Designing a nanobody against N-(5'-phosphoribosyl)anthranilate isomerase

Target isomerase: MFRVKICGVRLKSDVEAVGQSGADAIGLNFFPPSIRYVDPAEAATRELSELARSLGLIRIGVFVNETPLKIAEVVANVGLDAVQLHGDETIESAAGVSGRKLRAIKLPTGTLSVTQIDAACRPWIDAGYHVLFDADAGAAHGGSGKTLDWPSIASWAARSPSASWTLAGGLTPDNVSEAIRASSAQSVDTASGVESPKGTKSTDLIRRFSRVMRAWPGSTHGK

Starting nanobody: QVQLVESGGGMVQPGGSLRLSCAASGFTFNTRYMSWVRRAPGKGPEWVSDIILVVGTIYYADSVKGRFTISRDNAKNTLYLQMNSLKPEDTALYYCVKEYREHIDVLESWGQGTQVTVSS

Modelled complex:
Amino acid sequence: MFRVKICGVRLKSDVEAVGQSGADAIGLNFFPPSIRYVDPAEAATRELSELARSLGLIRIGVFVNETPLKIAEVVANVGLDAVQLHGDETIESAAGVSGRKLRAIKLPTGTLSVTQIDAACRPWIDAGYHVLFDADAGAAHGGSGKTLDWPSIASWAARSPSASWTLAGGLTPDNVSEAIRASSAQSVDTASGVESPKGTKSTDLIRRFSRVMRAWPGSTHGK
Amino acid sequence: QVQLVESGGGMVQPGGSLRLSCAASGFTFNTRYMSWVRRAPGKGPEWVSDIILVVGTIYYADSVKGRFTISRDNAKNTLYLQMNSLKPEDTALYYCVKEYREHIDVLESWGQGTQVTVSS
Repeated sequence: MFRVKICGVRLKSDVEAVGQSGADAIGLNFFPPSIRYVDPAEAATRELSELARSLGLIRIGVFVNETPLKIAEVVANVGLDAVQLHGDETIESAAGVSGRKLRAIKLPTGTLSVTQIDAACRPWIDAGYHVLFDADAGAAHGGSGKTLDWPSIASWAARSPSASWTLAGGLTPDNVSEAIRASSAQSVDTASGVESPKGTKSTDLIRRFSRVMRAWPGSTHGK
Repeated sequence: QVQLVESGGGMVQPGGSLRLSCAASGFTFNTRYMSWVRRAPGKGPEWVSDIILVVGTIYYADSVKGRFTISRDNAKNTLYLQMNSLKPEDTALYYCVKEYREHIDVLESWGQGTQVTVSS
């Protein structure tokens, strides 16, 4: 399992910043409506992937409701180590996707139960997916918290010790230490939390995010 | 088999110096970075310094900046930690750690540790 993923990278300088931060993985976003979109057909996108590979970074492609055939095409042409399904995919629609797979599980912000968390993710875990818990804040606003119920995720994780999972949803350099403590996460993901302004990665925020994870007392790096 | 062997620990007076070595054998593919980690009595692990091998970027904990220097000798497959201006709070068991990937998993290998004791 990777420990730190920086999602939505678009520039060579973003990939270089991630490689120097001690983070493990990048996300390349192949969903055209996203402000973080990179076109899989462009030579520049293959160059990002090759740079990431040369830096020893894990390359994860992010797809939203894409066909298994097109996903396989992008994996081969861009060079990806895994795929992340971030749309409305079902076990059935995803059945043709091969290789290492992550499934984004969109959870509401606010209070959760262990039953809600398990119901959302269990079919995917039983199908062998690595699950990524993401916040579904509804975008509009009403936007209170914007982060997940980390203690309830910890309670769920204690009952699912063999599950492979990543914590996401509004993680920043300022909150990731508490998020790990409260959720027991061993793997974290951020996209906008290391951007200034949104859509533009900040080298300083990437470094701070990744180094907070490593400097955390009680990290899984210990003996 | 033992993959990482630390040496160079011992007892020194405050203000003294030590140089730790980590001999790595059977280096596995895809080693991304190496670290020095210390565990003081009754405390959790502290990441003292990292080096990202491909890019050469080095990090230090604030508690050791300016006093400790991480380095490596690729020909000897050896990692070093030069420790100067040692303080009693530097007393700890010091581990060499390598991190590498296997597919999408990040894996660790730890040495057995070398004891550093700083006392009058």

The site combines the target's N-terminal residues with patches around Gln20, Leu55, Ile58 and Arg214. The binder's CDR3 loop pairs its backbone with target Met1 and Phe2, while CDR1 and CDR2 lie against the Gln20 region. Numbering is sequential along each chain, with no antibody scheme. All structures and binding effects here are computed predictions, not laboratory observations.

1. Judge the variant with valine 55 to threonine and arginine 101 to glutamine: does binding drop? Result: Yes, predicted binding drops sharply. In the starting binder, Val55 of CDR2 only grazes the target, and Arg101 of CDR3 rests on target Ile58. The variant cannot be placed reliably, so its contacts offer no explanation.

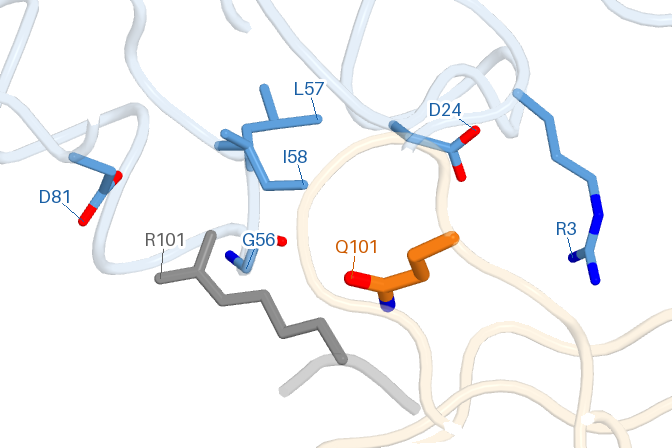
Arginine 101 to glutamine, overlaid on the earlier pose near target Ile58 and Asp81, with the old side chain gray, the new one orange and target residues blue. In every panel, a dashed line is a polar contact in that particular model; a bond that most other predictions lack is treated as absent in the text.

2. What is the impact of tyrosine 33 to isoleucine, valine 55 to threonine and arginine 101 to glutamine on binding strength? Result: Modelled strength decreases greatly. The additional swap removes a CDR1 ring that lies against target Arg214. It does not rescue the previous pair, and no dependable complex emerges.

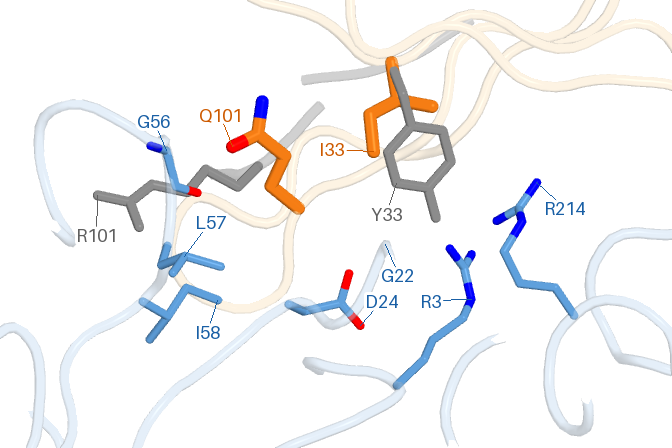
Arginine 101 to glutamine and tyrosine 33 to isoleucine, overlaid on the earlier pose near target Ile58 and Arg214.

3. What is the binding consequence of tyrosine 33 to isoleucine, arginine 101 to glutamine and histidine 103 to glycine? Result: Much reduced predicted binding. The original side chains meet target Arg214, Ile58 and Arg100 respectively, and the new contacts are uncertain. Every variant so far shares binder Gln101, making it a suspect, though it is not tested alone.

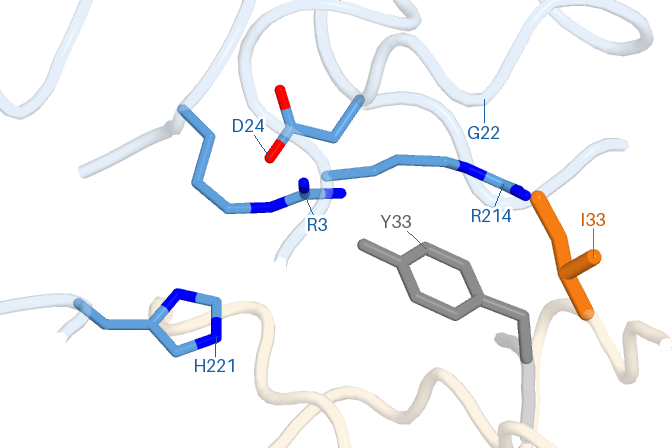
Tyrosine 33 to isoleucine beside target Gly22, Asp24 and Arg214.

4. Does the variant with arginine 101 to glutamine and aspartate 105 to threonine outperform the running best? Result: No, it is predicted to underperform badly. Asp105 in CDR3 hydrogen-bonds to the backbone of target Met1. Threonine could in principle do likewise, but this variant, again carrying Gln101, yields no trustworthy structure to check.

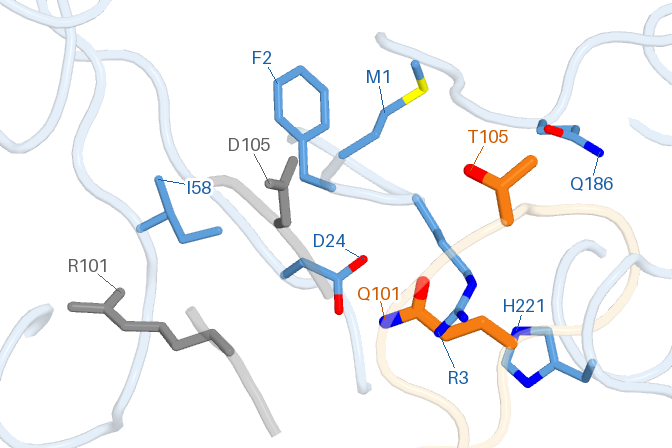
Aspartate 105 to threonine and arginine 101 to glutamine, overlaid on the earlier pose near target Met1 and Ile58.

5. Do isoleucine 52 to leucine, threonine 57 to isoleucine and histidine 103 to arginine hurt binding? Result: Yes, they hurt computed binding severely. In CDR2, Ile52 sits against target Gln20 and Thr57 brushes it. An arginine at binder position 103 might repel target Arg100, but with the variant's placement unresolved this is only an inference.

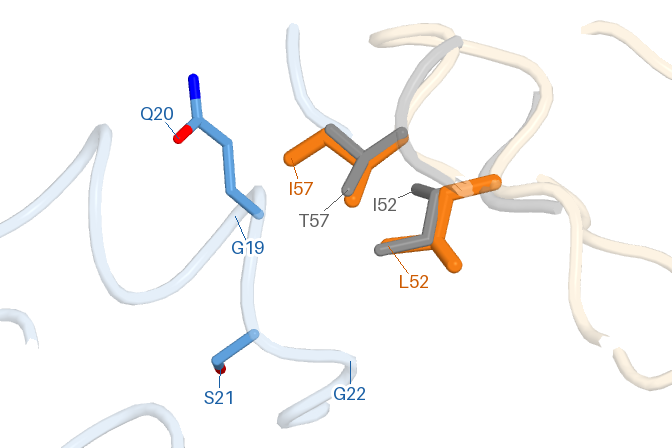
Isoleucine 52 to leucine and threonine 57 to isoleucine, overlaid on the earlier pose near target Gln20.

6. How would you describe the impact of tyrosine 59 to serine and glutamate 108 to alanine? Result: Strongly negative, the prediction says. Tyr59 in CDR2 hydrogen-bonds to the backbone of target Gln20 and lies against Ser21, Arg207 and Arg211. Glu108 in CDR3 forms a salt bridge with target Arg3. Shorter side chains could forfeit either set of contacts, and no clear binding mode appears.

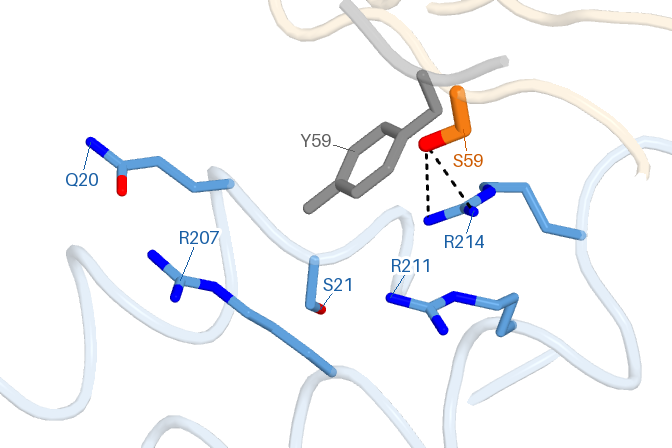
Tyrosine 59 to serine beside target Gln20, Arg207 and Arg211.

7. Judge valine 55 to leucine with aspartate 105 to serine: does binding drop? Result: Yes, it is expected to drop steeply. Leucine adds bulk where valine skims target Gly19, Gln20 and Leu55, while serine shortens the side chain that meets target Met1. Without a reliable complex, the cause stays open.

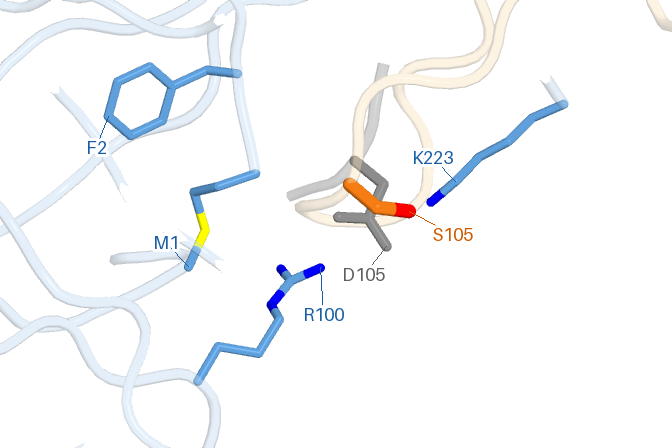
Aspartate 105 to serine beside target Met1, Phe2 and Arg100.

8. What do valine 55 to threonine, aspartate 105 to threonine and glutamate 108 to alanine do to binding strength? Result: Predicted strength increases greatly, and all three swaps enter the running best. Binder Thr55 now settles against target Gln20, a polar neighbour that may suit it, and binder Thr105 keeps the hydrogen bond to target Met1. Ala108 gives up the binder's links from that position to target Arg3 and His221. Elsewhere, binder Trp47 reaches target Ala215, and binder His103 hydrogen-bonds to target Arg100. No single swap can take the credit, and each also appears in an earlier losing variant, so context matters.

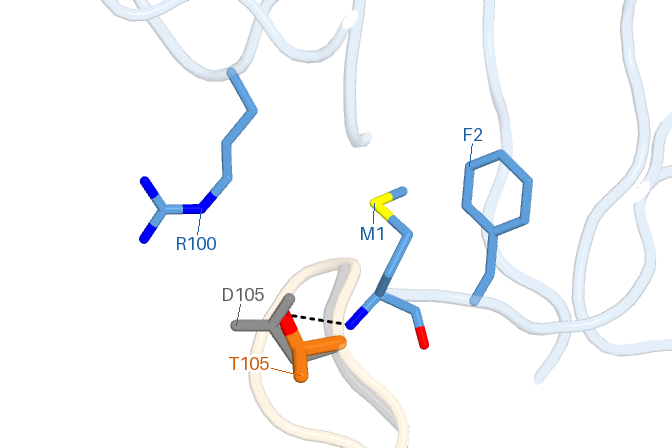
Aspartate 105 to threonine beside target Met1, Phe2 and Arg100.

9. What is the binding consequence of tyrosine 33 to isoleucine and histidine 103 to glycine? Result: Enhanced predicted binding, and both swaps carry forward. Beforehand, binder Tyr33 hydrogen-bonds to target Gly22, Ala23 and Asp24, whereas isoleucine simply rests on Gly22. Glycine loses the histidine's hydrogen bond to target Arg100. These lost contacts do not explain the gain, though glycine may let CDR3 bend more easily.

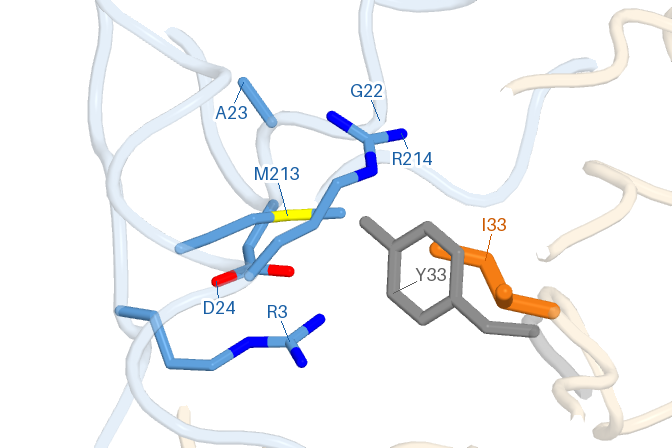
Tyrosine 33 to isoleucine beside target Gly22, Ala23 and Asp24.

10. Does the variant with isoleucine 33 to methionine, glutamate 99 to aspartate and threonine 105 to aspartate outperform the running best? Result: No, its modelled binding falls far short. Glu99 in CDR3 forms a salt bridge with target Arg3, which the shorter aspartate may struggle to reach. No convincing complex forms, so changes beside target Gly22 or Met1 could also be responsible.

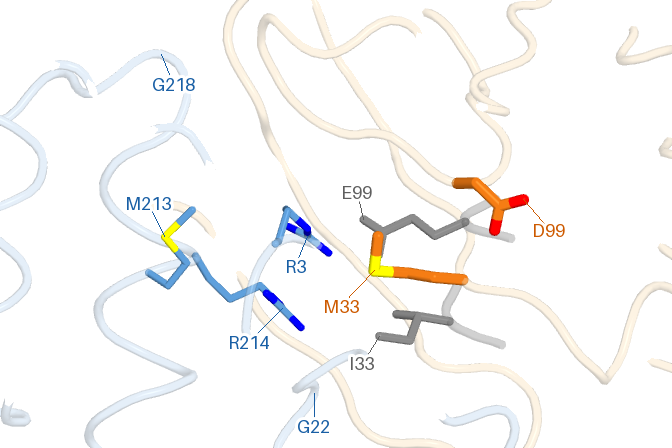
Isoleucine 33 to methionine and glutamate 99 to aspartate beside target Arg3 and Gly22.

11. Do aspartate 50 to glutamate and valine 54 to leucine hurt binding? Result: No, predicted binding is essentially unchanged, and neither CDR2 swap is kept. The longer glutamate holds the salt bridge to target Arg214 and adds one to Arg211, while leucine, like valine, meets target Leu55. Binder Glu99 now lies near target Asp24, and their like charges may offset any benefit.

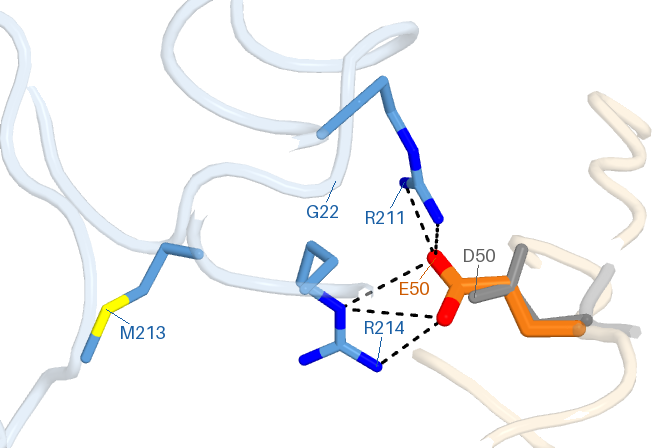
Aspartate 50 to glutamate beside target Arg211 and Arg214.

12. How would you describe the impact of tyrosine 59 to aspartate and threonine 105 to leucine? Result: Strongly negative, as computed. Aspartate forms salt bridges with target Arg207, Arg211 and Arg214, but loses the ring's packing and its hydrogen bond to target Gln20. Leucine still touches target Met1 without the hydrogen bond. The added charge pairing apparently cannot repay these losses.

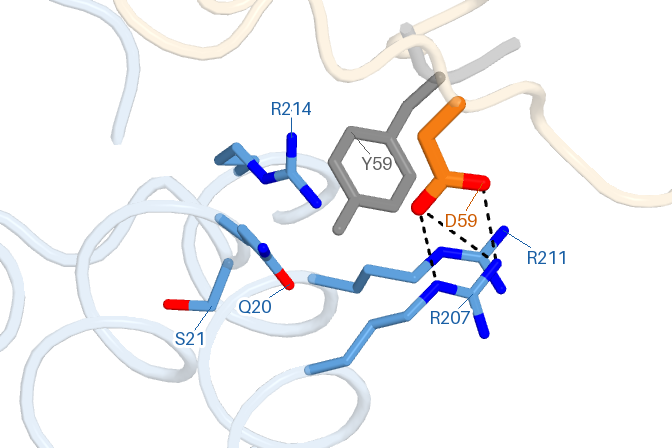
Tyrosine 59 to aspartate beside target Gln20, Arg207, Arg211 and Arg214.

13. Judge tyrosine 59 to arginine with arginine 101 to serine: does binding drop? Result: Yes, predicted binding drops heavily. In the running best, Arg101 hydrogen-bonds to the backbone of target Leu57, lies on Ile58 and pairs with Asp81. The variant shifts position, leaving its Ser101 grazing target Ala137 and its Arg59 near the like-charged target Lys198. Binder Asp50, Ile52 and Ile104 also lose contacts, suggesting that one or both swaps remove an anchor.

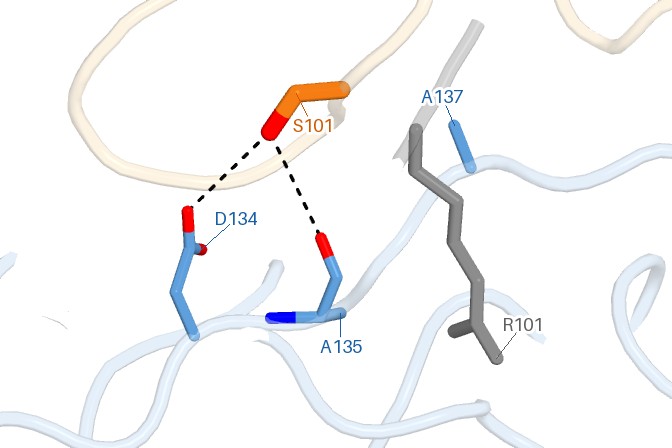
Arginine 101 to serine near target Asp134 and Ala137, with the old binder overlaid on the new pose.

14. What is the impact of threonine 105 to aspartate and alanine 108 to methionine on binding strength? Result: Modelled strength is about the same, so the running best stands. Aspartate keeps the hydrogen bond to target Met1 and adds a salt bridge to Arg100, while methionine leans on target Arg3. This tolerance suggests that variant 10 suffers mainly from its other swaps.

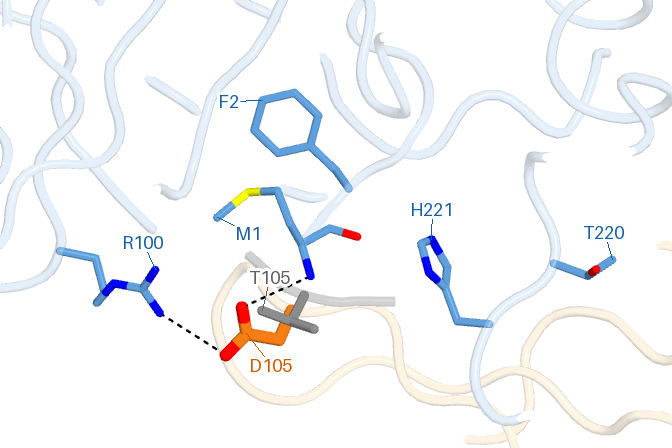
Threonine 105 to aspartate beside target Met1 and Arg100.

15. What is the binding consequence of isoleucine 104 to valine and valine 106 to aspartate? Result: Greatly reduced predicted binding. These CDR3 positions pair backbone to backbone with target Phe2 and Met1. Valine may cover target Ile58 and Arg100 less fully, and aspartate may repel target Asp24, but there is no reliable structure to confirm either idea.

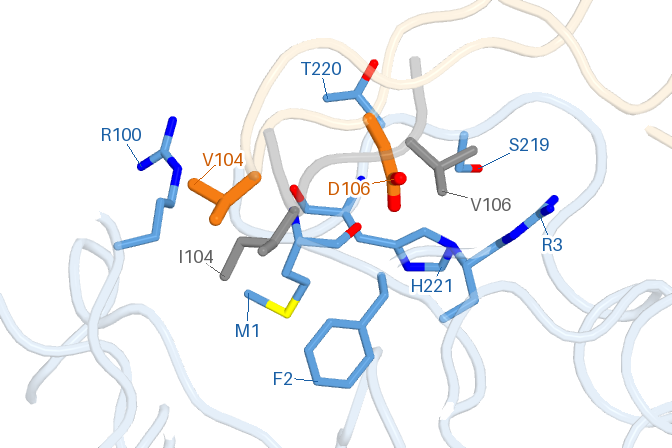
Isoleucine 104 to valine and valine 106 to aspartate, overlaid on the earlier pose near target Met1 and Phe2.

The overall best is variant 9, with a confidently modelled interface and far better predicted binding than the start. It carries Ile33, Thr55, Gly103, Thr105 and Ala108.

Final nanobody: QVQLVESGGGMVQPGGSLRLSCAASGFTFNTRIMSWVRRAPGKGPEWVSDIILVTGTIYYADSVKGRFTISRDNAKNTLYLQMNSLKPEDTALYYCVKEYREGITVLASWGQGTQVTVSS

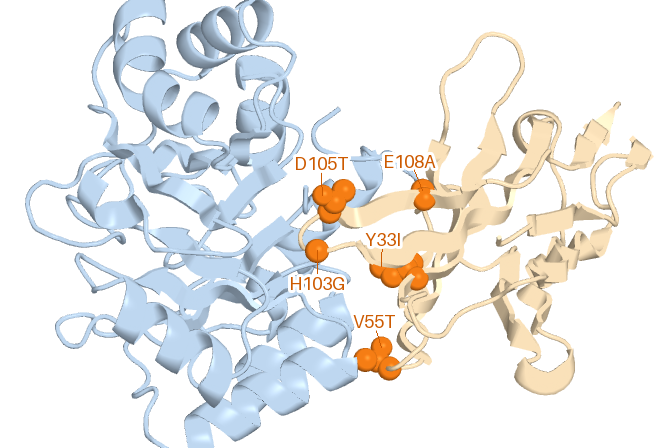
The whole final complex, with the target pale blue, the binder pale orange and side chains that differ from the start as orange spheres.

The predictions favor a binder that grips this target's exposed backbone. Binder Ile104 and Val106 pair with the target's N-terminus and supply hydrophobic packing, and position 105 between them suits a hydrogen-bonding threonine or aspartate. Binder Arg32, never varied, bonds to the backbone of target Gly19, Ala23 and Leu55. Tyrosine at binder position 59 and arginine at 101 look like anchors, each combining packing with a bond to target backbone. Acids at binder positions 50 and 99 meet target Arg214 and Arg3, with either acid tolerated at 50.

Around this core, the predictions favor binder Thr55, Thr105 and Ala108 as a set, joined by Ile33 with Gly103. They disfavor combinations that replace binder Tyr59 or Arg101, shorten Glu99, or trim Ile104 while putting an acid at 106, although no swap is tested alone. Avoid chasing salt bridges for their own sake: the variants that add them show no predicted gain.